Target, a bacterial carboxymuconolactone decarboxylase-like domain-containing protein: MNNDDLYQKGMEIRRTLHGEASFKKSNTVTYGDPLMTNFIKVATTSVFGALWARPGLDLKTRALVVMISDACTGQEAELHIHMIFALKQGWTQEEISEVLLQLMGYIGAPKIREAMLIAVKVFAEYEASLKSAKKSKKATKKTVKKSGKKALK

Starting design, a 92-residue minibinder: GLTEEELIERLPTAYATADEDTKVRASTRVSKIVDENETIDEKLEAVRRFASTKESDDDVLLIFYHAIAAVPDDDVDRVFESALEFMNERHQ

Backbone model:
């Protein structure tokens, strides 16, 4: 598989993990600066294309693995992102909480306290995002119906 | 006409090439628009009014770049759709 094939596969995996809206925003805003564009091109190919796409573990399991890595290394911004990946892949808040509690026995209470405080923020933001998406879809259906009636007359 | 994939590339380019004062003015105004309006429809109407005052495509793109940055992820698709419509209408 050449770098172009790995890049395209990596882009599809990023799209799956983020969801379409977050993926487009990340490409436009987070990775819009030339320095960050270079970073994400390499990461999309070498991490997402070459590692995440490997058989043997599904995306749900791989999302949990990287979340655990962030918690263990104290990578707070990455933990936030990867915890959202884990939620989107179907891990429950209860399951994520149990994972973090399990890690306390091995990496220590101070790191896990920080990780759990991040989880509090992430869980609240994710719940708000689900409600907002539901509200936006409802408003879009109402607007389309009103526009359709006006267009007919 | 302009496609969504083309827009994804052009928005950050417009941001990267704008001078710092222009970036700050656009960011400040768009943030105010987002804060002052409640619904995404109202936000986008005000964003389009602001964009309509700009003569250059780069200034318009910069405005939509900041709108994408300012809205929640759930509204991002609506901003992209609005930007595509605005840019394509502008060139009709």
């Amino acid at each position: 598989m050449n770098n172009d094939d790995l890049y395209q596969k990596g882009m599809e995996i990023r799209r799956t993990l983020h969801g379409e809206a977050s993926f487009k925003k990340s490409n436009t805003v987070t990775y819009g600066d030339p320095l960050m564009t270079n970073f994400i091109k390499v990461a999309t190919t070498s991490v997402f294309g070459a590692l995440w796409a490997r058989p043997g573990l599904d995306l749900k399991t791989r999302a949990l693995v990287v979340m655990i890595s962030d918690a263990c290394t104290g990578q707070e911004a990455e933990l936030h992102i990867h915890m959202i990946f884990a939620l989107k892949q179907g891990w429950t808040q209860e399951e994520i909480s149990e994972v973090l509690l399990q890690l306390m026995g091995y990496i220590g209470a101070p790191k896990i306290r920080e990780a759990m405080l991040i989880a509090v923020k992430v869980f609240a933001e994710y719940e708000a995002s689900l409600k907002s998406a539901k509200k936006s879809k409802k408003a879009t259906k109402k607007t389309v119906k009103k526009s359709g009636k006006k267009a007919l007359k | 006409g302009l496609t969504e994939e083309e827009l994804i590339e052009r928005l950050p380019t417009a941001y990267a090439t704008a001078d710092e004062d222009t970036k700050v003015r656009a960011s400040t105004r768009v943030s105010k628009i987002v804060d002052e309006n409640e619904t995404i429809d109202e936000k986008l109407e005000a964003v389009r009014r602001f964009a309509s005052t700009k003569e250059s495509d780069d200034d318009v793109l910069l405005i939509f770049y900041h709108a994408i940055a300012a809205v929640p992820d759930d509204d991002v698709d609506r901003v992209f759709e609005s930007a595509l419509e605005f840019m394509n209408e502008r060139h009709q």

The site was a helical stretch of the target from Glu20 to Pro34, with a second patch from Ser129 to Ser136. Binder helices 1, 4 and 5 faced it. All structures and outcomes here were predictions, with no measured affinities behind them. Each variant was made from the best design so far, called the parent, and compared with it.

The first variant was Tyr65Ala/Phe80His. Tyr65, in binder helix 4, had rested on target Thr28 and Val29, and Phe80, in helix 5, on target Lys24 and Thr28. The calculation strongly disfavored the pair and found no reliable binding pose. Removing one ring and making the other polar probably stripped hydrophobic cover from the target helix.

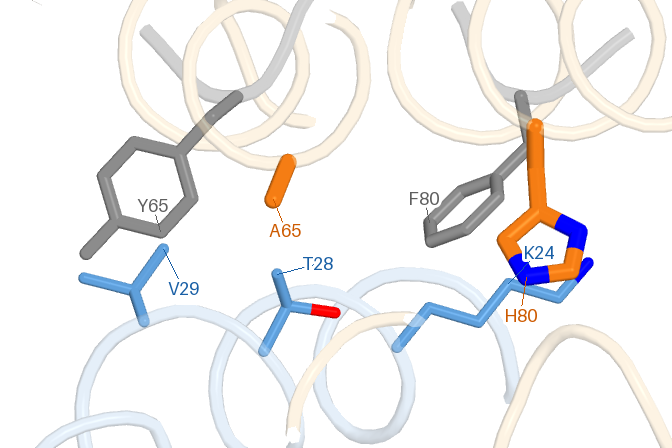
Tyr65Ala and Phe80His, with old side chains gray, new ones orange, and target Lys24, Thr28 and Val29 blue. The close-ups each come from a single predicted structure, whose polar contacts are dashed; the text counts only contacts that most of the models share.

Arg48Ala/Asp77Leu changed a helix 3 arginine with no steady target contact and a helix 5 aspartate salt-bridged to target Lys24. This variant outperformed in silico and became the parent. Leu77 lay against target Glu20, Ala21 and Lys24. Leucine plausibly suited their hydrocarbon portions while removing a negative charge near target Glu20, though Arg48Ala may have contributed.

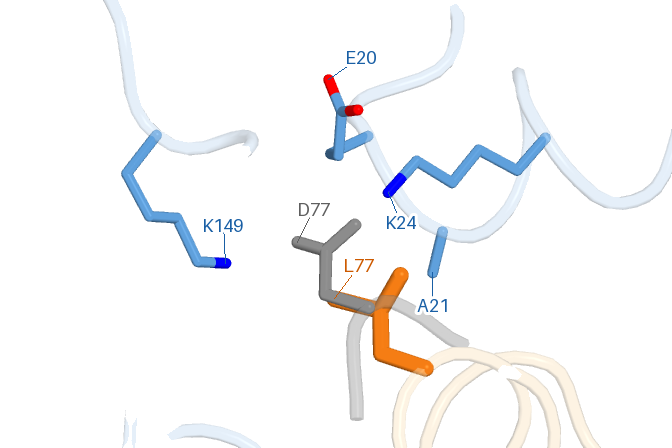
Asp77Leu beside target Glu20, Ala21 and Lys24.

Leu77Met/Phe80Ala altered that leucine along with the ring over target Lys24 and Thr28. By the model, the variant was far less likely to bind, and it could not be placed with confidence. Alanine may have left a hollow that a flexible methionine nearby could not fill.

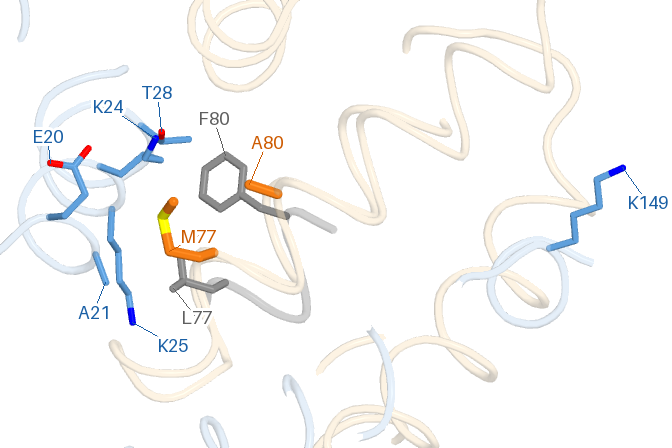
Leu77Met and Phe80Ala with target Glu20, Ala21, Lys24 and Thr28.

Next came Ile68Val/Asp74Ser/Arg78Gln. Ile68, in helix 4, had met target Lys25 through packing and a backbone hydrogen bond. In helix 5, Asp74 had touched target Ser129 and hydrogen-bonded to target Ser132, while Arg78 had no steady partner. The modelled interaction got stronger, and all three replacements were kept. Val68 retained only the packing, Ser74 just grazed target Ser132, and Gln78 made no lasting contact. Binder Glu4 also sat close to the like-charged target Glu20. These contacts did not explain the gain.

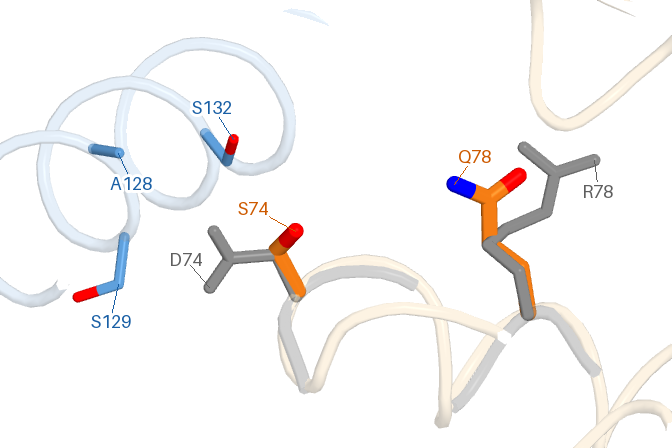
Asp74Ser and Arg78Gln with target Ala128, Ser129 and Ser132.

Glu4Arg/Asp73Glu involved two salt bridges. Glu4, in helix 1, had paired with target Lys24, and Asp73, in helix 5, with target Lys25 while touching target Ser22. The combination was predicted to be very harmful and gave no dependable pose. Arginine probably repelled the first lysine, and the longer glutamate may have fitted the second poorly.

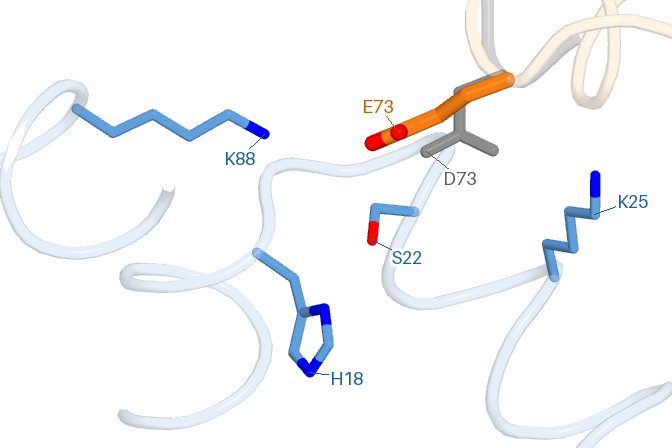
Asp73Glu laid onto the parent's pose, near target Ser22 and Lys25.

In Glu4Asn/Val76Arg, the acid paired with target Lys24 changed together with a helix 5 valine that had sat against target Ala21 and Lys25. The variant underperformed badly in silico, leaving its placement uncertain. Asparagine could not form a salt bridge, and arginine likely brought too much bulk and positive charge beside target Lys25.

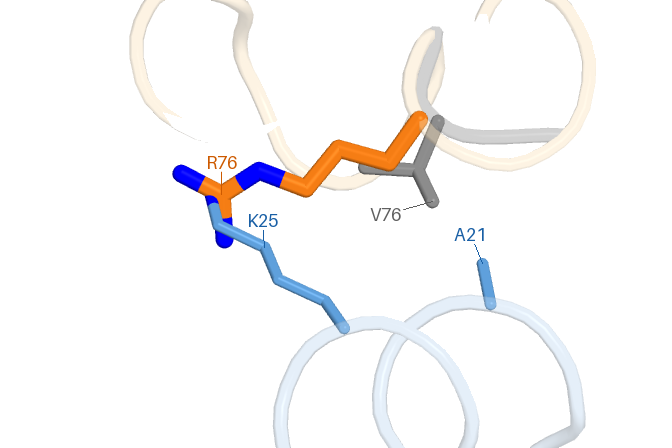
Val76Arg superimposed on the parent's pose, with target Ala21 and Lys25.

Val68Tyr/Phe80Leu enlarged the residue on target Lys25 and shrank the one on target Lys24 and Thr28. It was heavily disfavored by the calculation, and no convincing complex emerged. Tyrosine may have crowded target Lys25, or leucine may have lacked the ring's broad packing face.

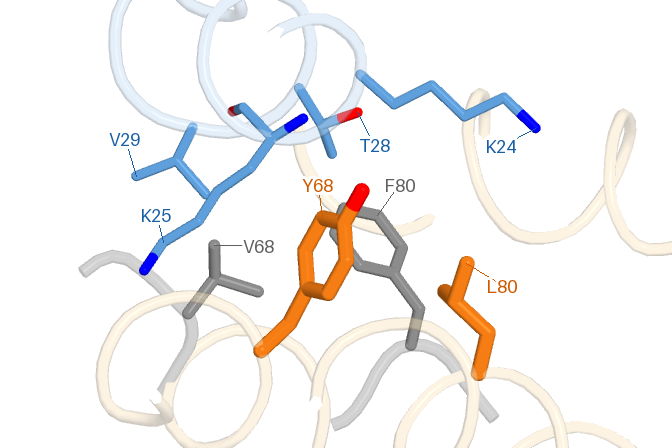
Val68Tyr and Phe80Leu with target Lys24, Lys25, Thr28 and Val29.

Pro12Leu/Ala69Trp/Asp73Tyr spanned three helices. Pro12, in helix 1, had touched target Gly32; Ala69, in helix 4, target Val29; and Asp73 target Ser22 and Lys25. The modelled interaction became much weaker, with no settled pose. Three larger side chains may have obstructed close approach, and tyrosine could not replace the salt bridge.

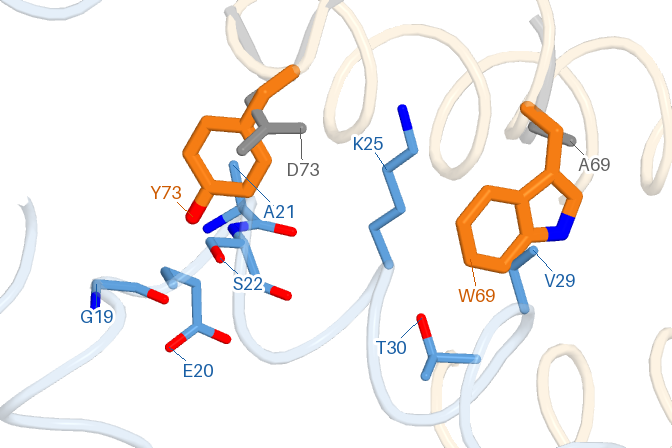
Ala69Trp and Asp73Tyr laid onto the parent's pose, with target Ser22, Lys25 and Val29.

Leu2Met/Tyr65Phe/Leu77Asp changed a loop residue without steady target contact, the tyrosine on target Thr28 and Val29, and the leucine on target Glu20, Ala21 and Lys24. The model rated it less likely to bind. The pose shifted, with Met2 still free of the target, Phe65 keeping the tyrosine's partners, and Asp77 regaining its salt bridge to target Lys24. Together with the earlier reverse replacement, this suggested that packing at position 77 was worth more than the ion pair, though neither variant isolated it.

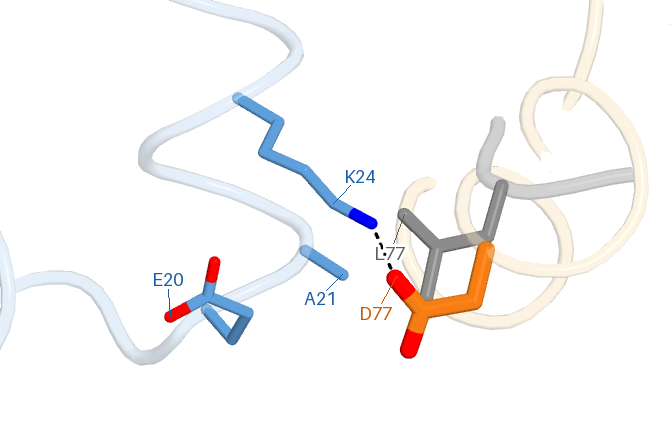
Leu77Asp beside target Glu20, Ala21 and Lys24.

Ile8Tyr/Val76Gln followed. Ile8, in helix 1, had only brushed target Lys24, Asn27 and Thr28, whereas Val76 had nestled against target Ala21 and Lys25. Predicted binding fell sharply, and no pose was trustworthy. There may have been too little room for tyrosine, or a cost to burying glutamine's polar amide.

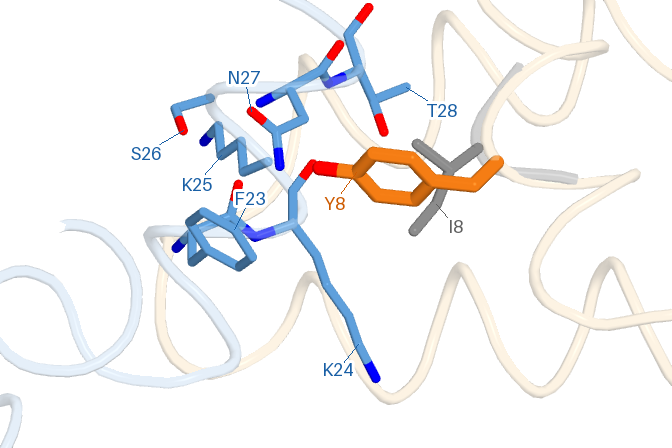
Ile8Tyr overlaid on the parent's pose, near target Lys24, Asn27 and Thr28.

Pro12Asn/Ala69Trp/Asp73Val revisited the residues facing target Gly32, Val29, and Ser22 and Lys25, respectively. The set was predicted to be severely harmful, and the binder found no clear seat. As before, tryptophan's bulk and the loss of the acid at position 73 were plausible causes that could not be separated.

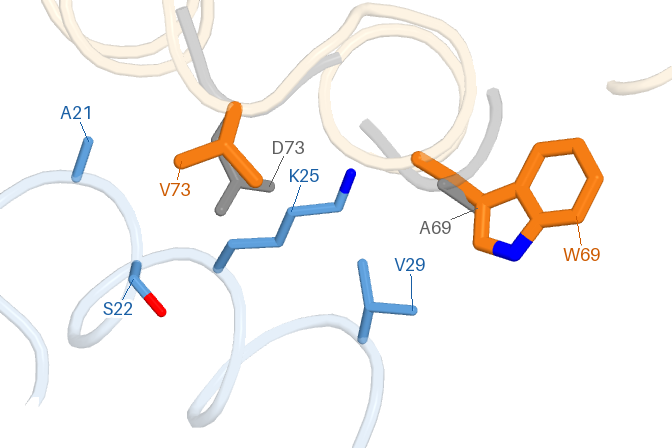
Ala69Trp and Asp73Val with target Ser22, Lys25 and Val29.

Glu4Ile/Leu77Lys replaced two neighbors of target Lys24: its salt-bridge partner and the leucine that also covered target Glu20 and Ala21. The variant fell far short of the parent in silico. Ile4 scarcely reached target Lys24, and Lys77 held no steady contact. Losing both the ion pair and the packing probably accounted for the drop.

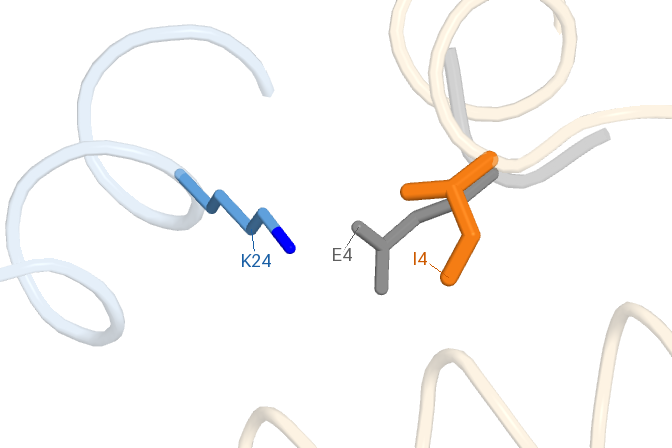
Glu4Ile beside target Lys24.

Tyr65Leu/Val76Glu/Leu77Lys exchanged the ring on target Thr28 and Val29 and put charges in place of the aliphatic pair covering target Glu20, Ala21, Lys24 and Lys25. Binding became much less likely by the model, which offered no reliable arrangement. Despite its charged residues, this patch seemed to prefer nonpolar partners at binder positions 76 and 77.

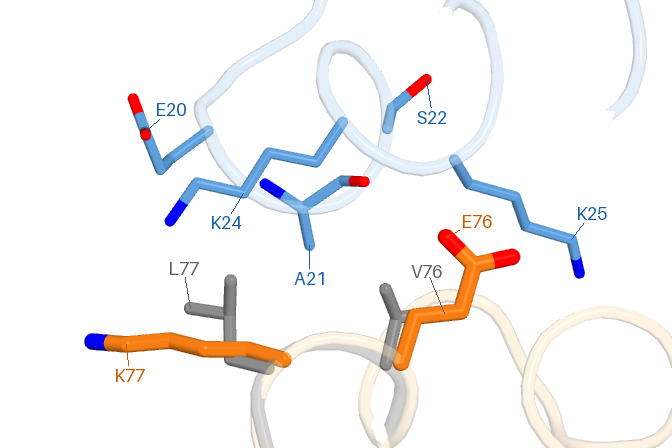
Val76Glu and Leu77Lys laid onto the parent's pose, with target Glu20, Ala21, Lys24 and Lys25.

Tyr65Glu/Phe80Asn swapped the two rings over target Lys24, Thr28 and Val29 for polar side chains. The calculation disfavored it by a wide margin, and the pose was unresolved. As in the first variant, lost aromatic packing was the likely reason.

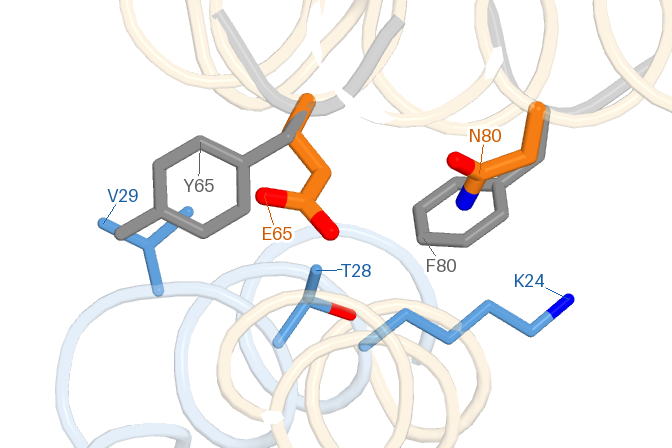
Tyr65Glu and Phe80Asn superimposed on the parent's pose, with target Lys24, Thr28 and Val29.

Pro12Ala/Thr22Ser changed the proline on target Gly32 and a threonine in binder helix 2 that had no steady target contact. The pair was predicted to be helpful and was carried forward. Ala12 still touched target Gly32, binder Ser22 stayed uninvolved, and binder Ile8 now rested on target Thr28. Alanine, small and well suited to helices, may have let helix 1 settle against the target, although its effect was not isolated.

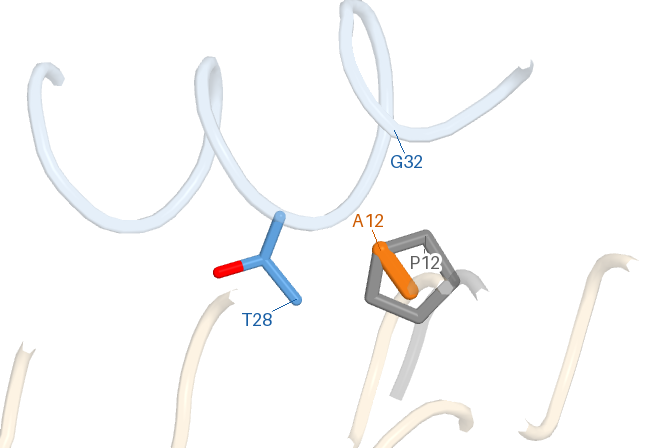
Pro12Ala with target Thr28 and Gly32.

Glu4Asp/Ala69Lys shortened the acid that paired with target Lys24 near target Glu20. It also lengthened a residue that had touched target Val29 and made a backbone hydrogen bond to target Lys25. The calculation favored this variant, which became the parent. Asp4 kept the salt bridge and also lay against target Lys24, still close to target Glu20, while Lys69 preserved both of alanine's contacts. The shorter acid may have fitted more snugly, and lysine could perhaps bend aside where tryptophan could not, but such similar contacts left the gain largely unexplained.

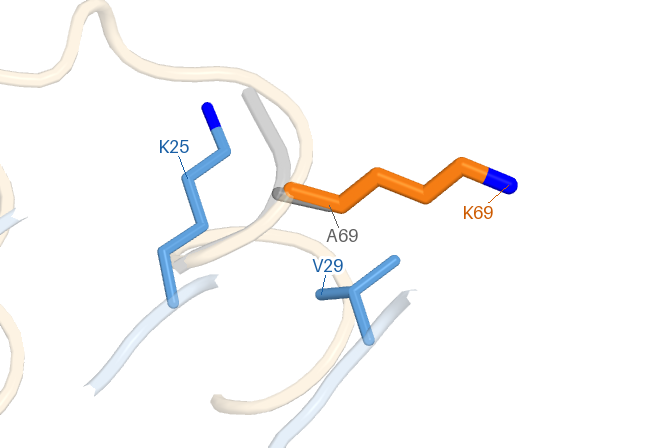
Ala69Lys beside target Lys25 and Val29.

That variant was the best overall. It carried Glu4Asp/Pro12Ala/Thr22Ser/Arg48Ala/Ile68Val/Ala69Lys/Asp74Ser/Asp77Leu/Arg78Gln, far outperformed the starting design in silico, and had a confidently predicted interface.

Final design: GLTDEELIERLATAYATADEDSKVRASTRVSKIVDENETIDEKLEAVARFASTKESDDDVLLIFYHAVKAVPDSDVLQVFESALEFMNERHQ

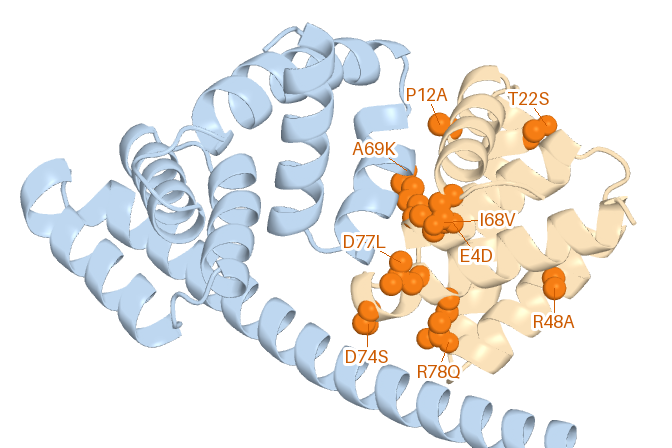
The final complex, with the target pale blue, the binder pale orange, and side chains that differ from the start as orange spheres.

The predictions favored a binder that surrounded target Lys24 and Lys25, meeting their charged tips with acids and their hydrocarbon stems with nonpolar side chains. Binder Asp4 and Asp73 supplied the salt bridges, and Lys69 and Val71 added backbone hydrogen bonds to target Lys25. The binder's aliphatic Ile8, Leu11, Val68, Val76 and Leu77 and aromatic Tyr65 and Phe80 covered the target from Glu20 to Val29, with a small Ala12 opposite target Gly32. At the edge, neutral polar Ser74 and Gln78 hydrogen-bonded to target Ser132 and Ser136, respectively.

The predictions disfavored variants that removed the acid at binder position 4 or 73, lost the benzene ring at 65 or 80, put polar or charged residues at 76 or 77, or introduced large aromatics at 8, 68 or 69. Because every variant combined replacements, these preferences for individual positions remained inferences.